User: What surface does this antibody Fv cover on its target, a DUF2007 domain-containing protein from a Bacillota bacterium?

The target sequence is: MSMKLLVNCRDDFEAQMLEDVLKSANIPVHRQYRGFGDAAKIYTGLGQDVDLYVREQNLEEARQLLEAFRDGALDHEDQI

The starting Fv is: VH: EVQLVESGGGLVKPGGSLKLSCAASGFTFSSAWMSWVRQTPEKRLEWVAMINPGGNVKYYPDSVKGRFTISRDNAKNTLYLQMSSLRSEDTAMYYCARLHTLDGFDYWGQGTLVTVSA VL: DIQMTQSPASQSASLGESVTITCLASQTIENVLAWYQQKPGKSPQLLIYAASNLADGVPSRFSGSGSGTKFSFKISSLQAEDFVSYYCQQSYTSSLTFGGGTKLEIK

Here is the predicted structure of the unmutated complex.
Amino acid sequence: MSMKLLVNCRDDFEAQMLEDVLKSANIPVHRQYRGFGDAAKIYTGLGQDVDLYVREQNLEEARQLLEAFRDGALDHEDQI
Amino acid sequence: EVQLVESGGGLVKPGGSLKLSCAASGFTFSSAWMSWVRQTPEKRLEWVAMINPGGNVKYYPDSVKGRFTISRDNAKNTLYLQMSSLRSEDTAMYYCARLHTLDGFDYWGQGTLVTVSA
Amino acid sequence: DIQMTQSPASQSASLGESVTITCLASQTIENVLAWYQQKPGKSPQLLIYAASNLADGVPSRFSGSGSGTKFSFKISSLQAEDFVSYYCQQSYTSSLTFGGGTKLEIK
Repeated sequence: MSMKLLVNCRDDFEAQMLEDVLKSANIPVHRQYRGFGDAAKIYTGLGQDVDLYVREQNLEEARQLLEAFRDGALDHEDQI
Repeated sequence: EVQLVESGGGLVKPGGSLKLSCAASGFTFSSAWMSWVRQTPEKRLEWVAMINPGGNVKYYPDSVKGRFTISRDNAKNTLYLQMSSLRSEDTAMYYCARLHTLDGFDYWGQGTLVTVSA
Repeated sequence: DIQMTQSPASQSASLGESVTITCLASQTIENVLAWYQQKPGKSPQLLIYAASNLADGVPSRFSGSGSGTKFSFKISSLQAEDFVSYYCQQSYTSSLTFGGGTKLEIK
């Protein structure tokens, strides 16, 4: 199993913020919209859940990074 | 130490344009979400623009959408706000701010005053 | 947009007392709420993020609580420097909004 669900985001805004954190640590991330499997119809004007996937080997590192980020433990000065 | 220094404020007539700058130092500017926040004479705080680290994702409230453009030059560690079609209600102190984690702005500049008056 | 209703708009108190300020969100914002202090003539300073986490260097007499739509900010044992203005702010959606502010005045 190469790709694992990391987190469900409430919308594109949250997804973009978390993706930017993961990219700054060189963790590849894939965004998947939940509407694709269920959507024979187009839903417009509604917020959509967005899932973020990472490779299994990165899953624990990615989880720890997001937890540290949400807790304010990461410094922008140290993330390059 | 983190520093944000705004410039470019001034007096402008309604319908005019103005471009604000914010010089950033003391942190990795290219990794941070950045924002402009204004404070009206009535002391209300209003968010007016936000931009992601890469500069390719931007957000605005409806009150300024189509009139204001946020941008950044990561090579110069500078954030910008291009304002056009200015109105009297745009009169405010404009702050450059850095987004803390997912919420909250942990560093703010001292502000630059924009006055829109006939 | 999510409206943030902050109350009270002003509050009088004495040194050493405790005060509580409330923000109500018009819809759930989970815990994505910040509190700021603003001294006259200065820019806002972050005190609390994620509803309850103290920002670095913020004294422990400040605290925040709540989730969903109702949030509280408390200052215990008021000091002279605390008689300034306070704002809440949500960033749950990409249309960020602030509360109307609370001016804390010394009796």

Reply: It covers a helical face bearing target F13, Q16, M17 and D20, another helical stretch with F69, R70 and D71, and loop residues including R10 and H76. Numbering runs sequentially along each chain, without an antibody scheme. The structures here are computed, not measured, so every effect on binding is a prediction.

User: What does the first step, heavy-chain S31D+Y59W, do?

Reply: It ranks far lower than the starting design. Heavy-chain S31 in CDR-H1 only grazes target H76, while Y59 in CDR-H2 rests against target F13. The variant cannot be placed reliably on the target. A larger ring may crowd F13, or the new charge may be unwelcome, but the pairing leaves the cause open.

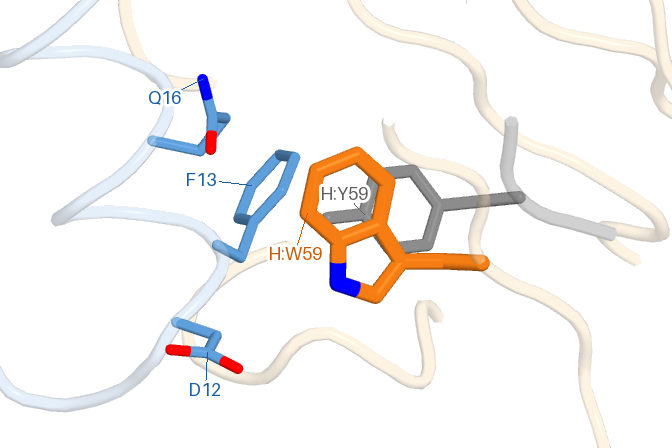
Heavy-chain Y59W near target D12, F13 and Q16, with the old side chain gray, the new one orange and target residues blue. Throughout, dashed lines are the polar contacts of just the one model drawn; some don't hold up in repeat predictions, and the text doesn't count them.

User: And heavy-chain L102G+D103T, in CDR-H3?

Reply: Predicted affinity increases, and this becomes the incumbent. Heavy-chain L102 lies against target M17, F69 and R70, whereas glycine just brushes F69. Position 103 has no lasting contact as either residue. Lost packing does not explain a gain; a more flexible loop or the removal of a negative charge near this acidic target might, though neither substitution is isolated.

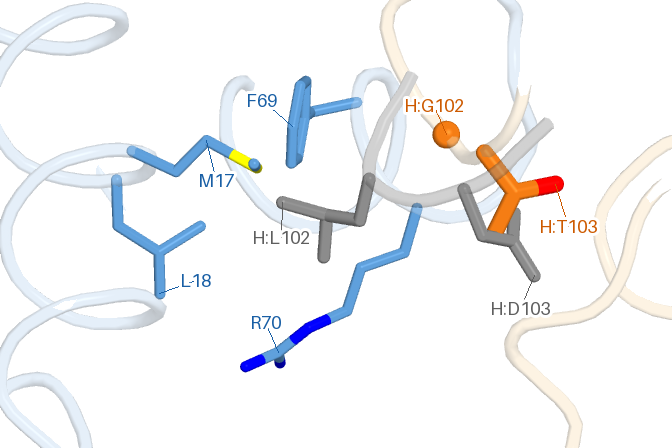
Heavy-chain L102G+D103T with target M17, L18, F69 and R70.

User: How does heavy-chain W33S+L99M compare with that incumbent?

Reply: It comes out far behind in the prediction. Heavy-chain W33 in CDR-H1 spreads across target F13, Q16 and M17 and hydrogen-bonds to D20, while L99 in CDR-H3 meets M17. No dependable binding arrangement emerges for the variant. Serine cannot cover the area of an indole ring, which is the likely problem, although L99M may contribute.

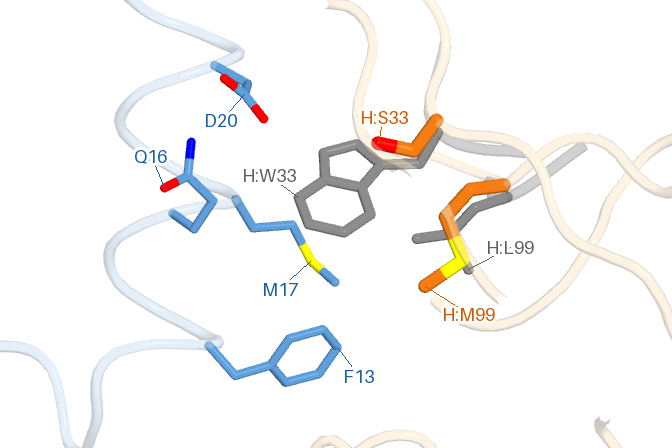
Heavy-chain W33S+L99M laid onto the earlier design's pose, with target F13, Q16, M17 and D20.

User: What about light-chain Y92T?

Reply: That is a large predicted loss. Light-chain Y92 in CDR-L3 leans on target R10 and hydrogen-bonds to it through the binder's backbone. With threonine, the Fv's position becomes uncertain. Threonine has the same backbone groups, so the missing piece is probably the ring, a flat surface well suited to arginine.

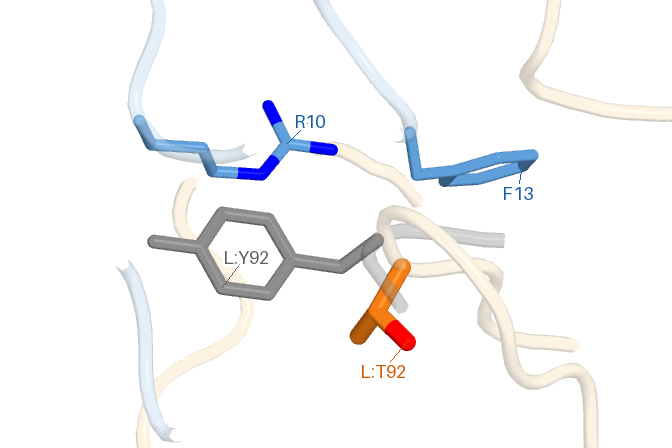
Light-chain Y92T laid onto the earlier design's pose, with target R10 and F13.

User: Where does heavy-chain F27L with light-chain S94T land?

Reply: Far lower in the ranking. In the incumbent, heavy-chain F27 in CDR-H1 skims target H76 and E77, and light-chain S94 in CDR-L3 sits against target F13. The variant has no trustworthy placement. An extra methyl could crowd F13, or leucine could support CDR-H1 less well than phenylalanine; the two cannot be separated.

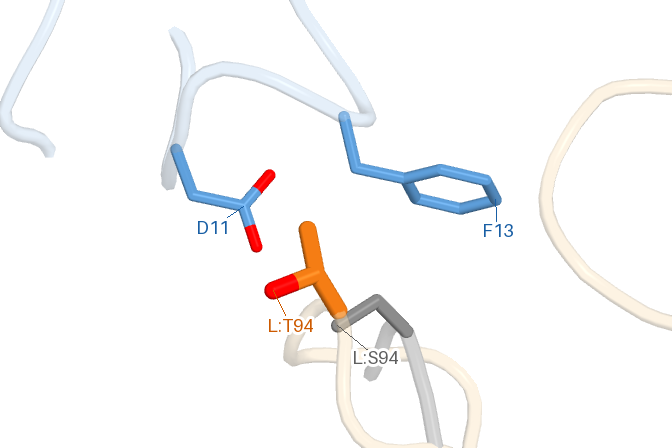
Light-chain S94T beside target D11 and F13.

User: What happens with light-chain Y92D?

Reply: Predicted affinity decreases sharply. Aspartate could in principle form a salt bridge with target R10, but the tyrosine's packing and backbone hydrogen bond give way to an unresolved interface. As with threonine, the result suggests that a small polar group cannot replace the ring, even with a complementary charge.

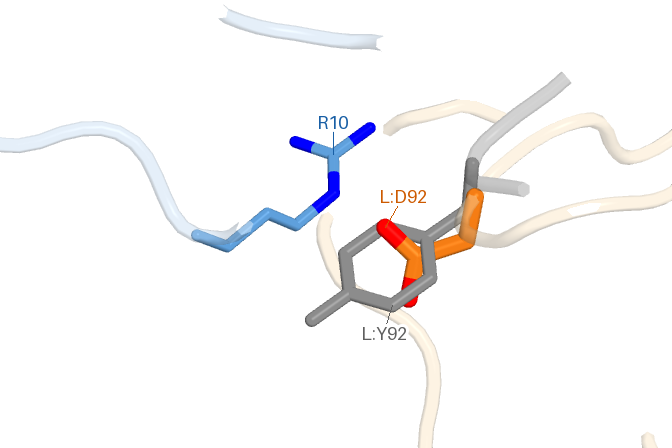
Light-chain Y92D laid onto the earlier design's pose, with target R10.

User: And heavy-chain T101G?

Reply: It ranks higher and is carried forward as the incumbent. Heavy-chain T101 in CDR-H3 presses against target F69, while glycine only lightly touches F69 and R70. The contacts alone do not account for the gain. Removing a branched side chain may let the loop, now with adjacent glycines, settle more easily beside this helix.

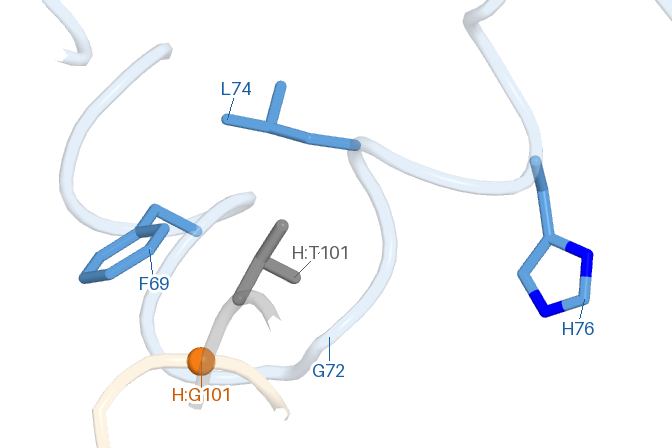
Heavy-chain T101G with target F69, G72, L74 and H76.

User: How does heavy-chain T28Y with light-chain Y92E fare?

Reply: Predicted affinity is much lower. Heavy-chain T28 in CDR-H1 makes no consistent target contact, while light-chain Y92 supplies the interactions with target R10. The modeled complex is too uncertain to give new contacts. Glutamate reaches farther than aspartate but still lacks a ring, which fits the earlier losses here, though T28Y may play a part.

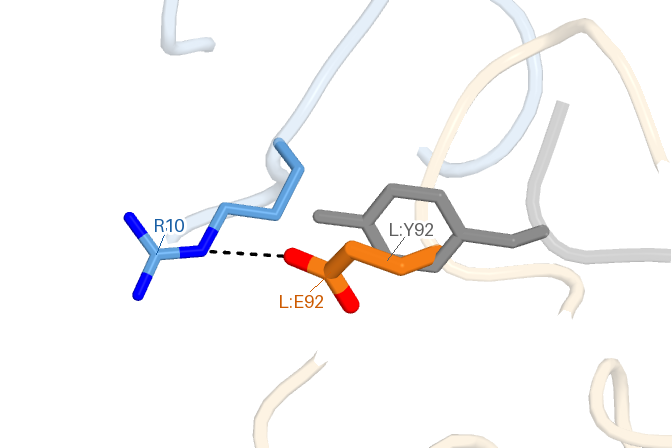
Light-chain Y92E beside target R10.

User: What does heavy-chain W33Q+G102V give?

Reply: A large predicted loss. Heavy-chain W33 covers the target helix from F13 to D20, and G102 is in faint contact with target M17 and F69. The variant finds no convincing position. Glutamine can donate a hydrogen bond but lacks tryptophan's broad nonpolar face, and valine may also constrain CDR-H3. Either could be responsible.

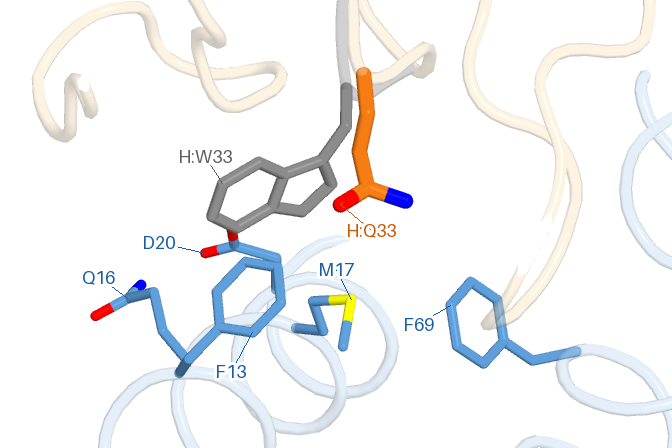
Heavy-chain W33Q laid onto the earlier design's pose, with target F13, Q16, M17, D20 and F69.

User: And heavy-chain G101V?

Reply: The variant falls far behind in the prediction. Where glycine grazes target F69 and R70, valine nestles against M17 and F69. Heavy-chain H100 also gains contact with target D75, but light-chain Y49, a framework residue, loses its packing against target D71. Valine and threonine both branch close to the backbone and both trail glycine, suggesting that bulk here shifts the fit unfavorably despite adding local contact.

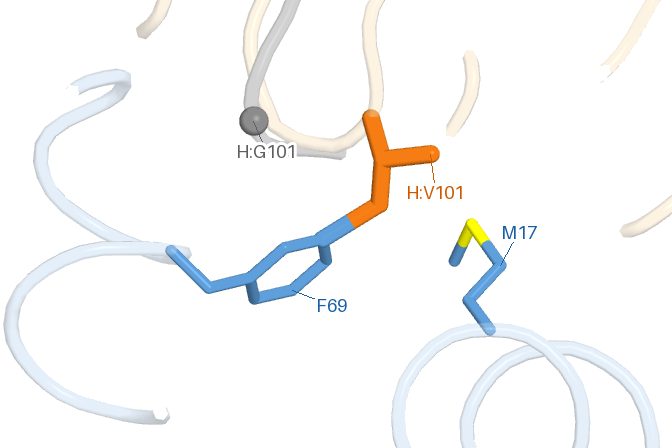
Heavy-chain G101V with target M17 and F69.

User: What about heavy-chain W33D?

Reply: Predicted affinity drops steeply, and no reliable complex emerges. Aspartate gives up the ring that covers target F13, Q16 and M17, and puts a negative charge where tryptophan donates a hydrogen bond to target D20. This substitution stands alone, so it ties a loss directly to position 33. Loss of the indole would explain the serine and glutamine variants too.

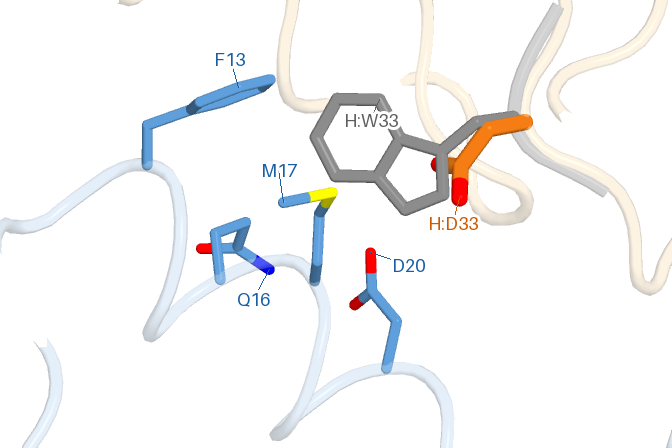
Heavy-chain W33D laid onto the earlier design's pose, with target F13, Q16, M17 and D20.

User: How does heavy-chain P53I do?

Reply: It comes out ahead in the prediction and becomes the incumbent. Heavy-chain P53 in CDR-H2 rests on target D20. Isoleucine keeps that contact and adds a hydrogen bond from its backbone, and heavy-chain W33 now packs against D20 as well. Proline has no backbone NH, so supplying a donor for the carboxylate plausibly contributes to the gain.

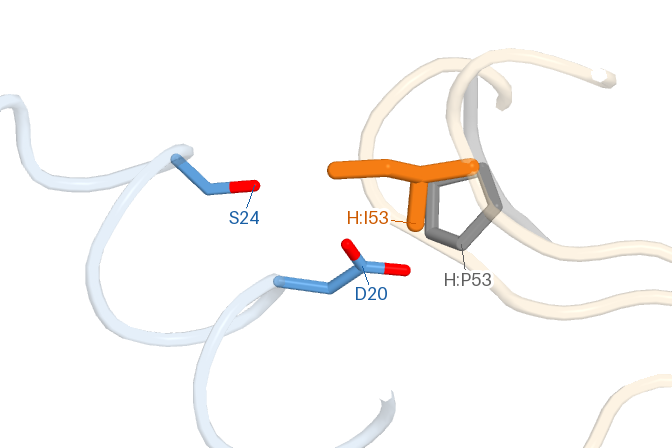
Heavy-chain P53I beside target D20 and S24.

User: And heavy-chain H100G?

Reply: Predicted affinity is essentially unchanged, so the incumbent stays. Heavy-chain H100 in CDR-H3 lies against target G72, while glycine merely skims target F69. Meanwhile, heavy-chain G102 gains a backbone-to-backbone hydrogen bond with F69, and T103 settles against target M17 and F69. The loop seems to trade one set of contacts for a comparable one.

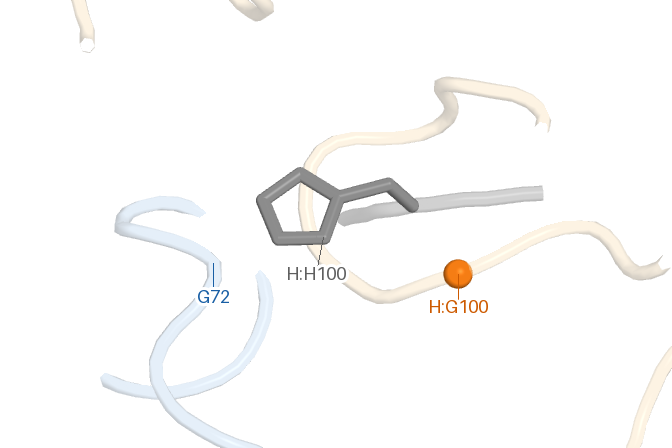
Heavy-chain H100G beside target G72.

User: What comes of heavy-chain V57T+L99F?

Reply: It ranks about level with the incumbent and is not kept. In CDR-H2, heavy-chain V57 rests against target Q16, and the similarly shaped threonine hydrogen-bonds to it instead. Heavy-chain F99 meets target M17 more fully than leucine now does. The new contacts may only repay the cost of burying a hydroxyl and fitting a ring, or the substitutions may offset each other.

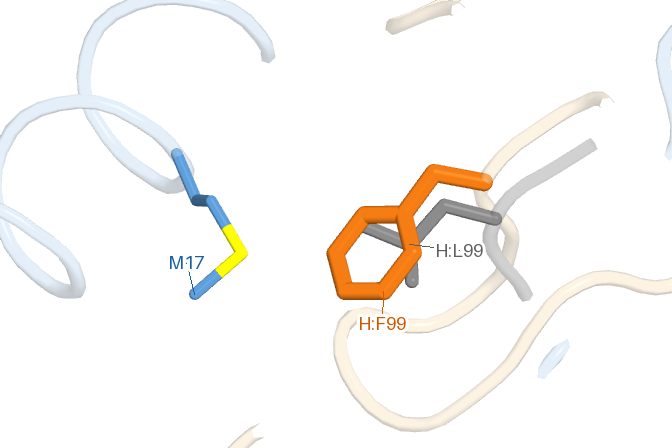
Heavy-chain L99F beside target M17.

User: And heavy-chain I53L with light-chain T93K?

Reply: Predicted affinity is lower, and the incumbent holds. Heavy-chain L53 still contacts target D20 but loses the backbone hydrogen bond. In CDR-L3, light-chain T93 brushes target F13, and lysine brushes both D11 and F13. Heavy-chain L99 gains packing against target M17, and light-chain L96 against F13. Leucine also has a backbone NH, so isoleucine's shape may help aim that donor, though T93K could share in the loss.

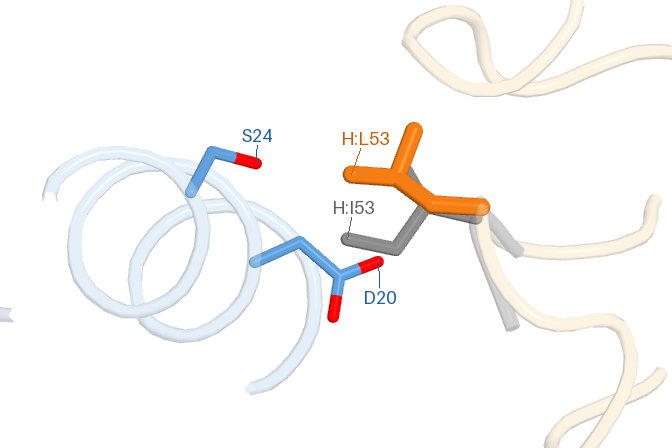
Heavy-chain I53L beside target D20 and S24.

User: Which design is best overall?

Reply: The one carrying heavy-chain P53I+T101G+L102G+D103T, with the light chain unchanged. It ranks far higher than the start, and its modeled interface is moderately confident.

Its sequence is: VH: EVQLVESGGGLVKPGGSLKLSCAASGFTFSSAWMSWVRQTPEKRLEWVAMINIGGNVKYYPDSVKGRFTISRDNAKNTLYLQMSSLRSEDTAMYYCARLHGGTGFDYWGQGTLVTVSA VL: DIQMTQSPASQSASLGESVTITCLASQTIENVLAWYQQKPGKSPQLLIYAASNLADGVPSRFSGSGSGTKFSFKISSLQAEDFVSYYCQQSYTSSLTFGGGTKLEIK

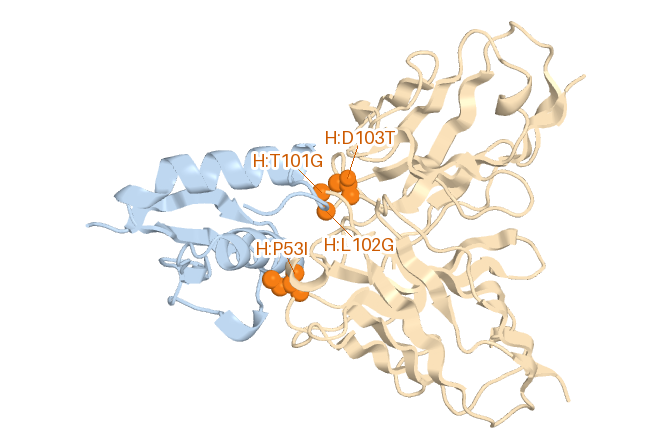
The whole final complex, with the target pale blue, the binder pale orange and side chains that differ from the start as orange spheres.

User: What does this target want from a binder?

Reply: The predictions favor tryptophan at heavy-chain 33, covering target F13, Q16 and M17, and hydrogen-bond donors around target D20, supplied by heavy-chain W33, N52 and the backbone of I53. They also favor tyrosine at light-chain 92 against target R10. Heavy-chain M50 and Y59 and light-chain S94 surround target F13, and light-chain Y49 hydrogen-bonds to the backbone of target D71, though none of these is varied alone.

Beside target F69, the predictions prefer a compact, flexible CDR-H3, with glycine at heavy-chain 101 and, as a pair, G102 and T103. Heavy-chain 57, 99 and 100 appear more tolerant. They argue against small or acidic replacements for the aromatics at heavy-chain 33 and light-chain 92, proline at heavy-chain 53, and branched side chains at heavy-chain 101, even where those add contact.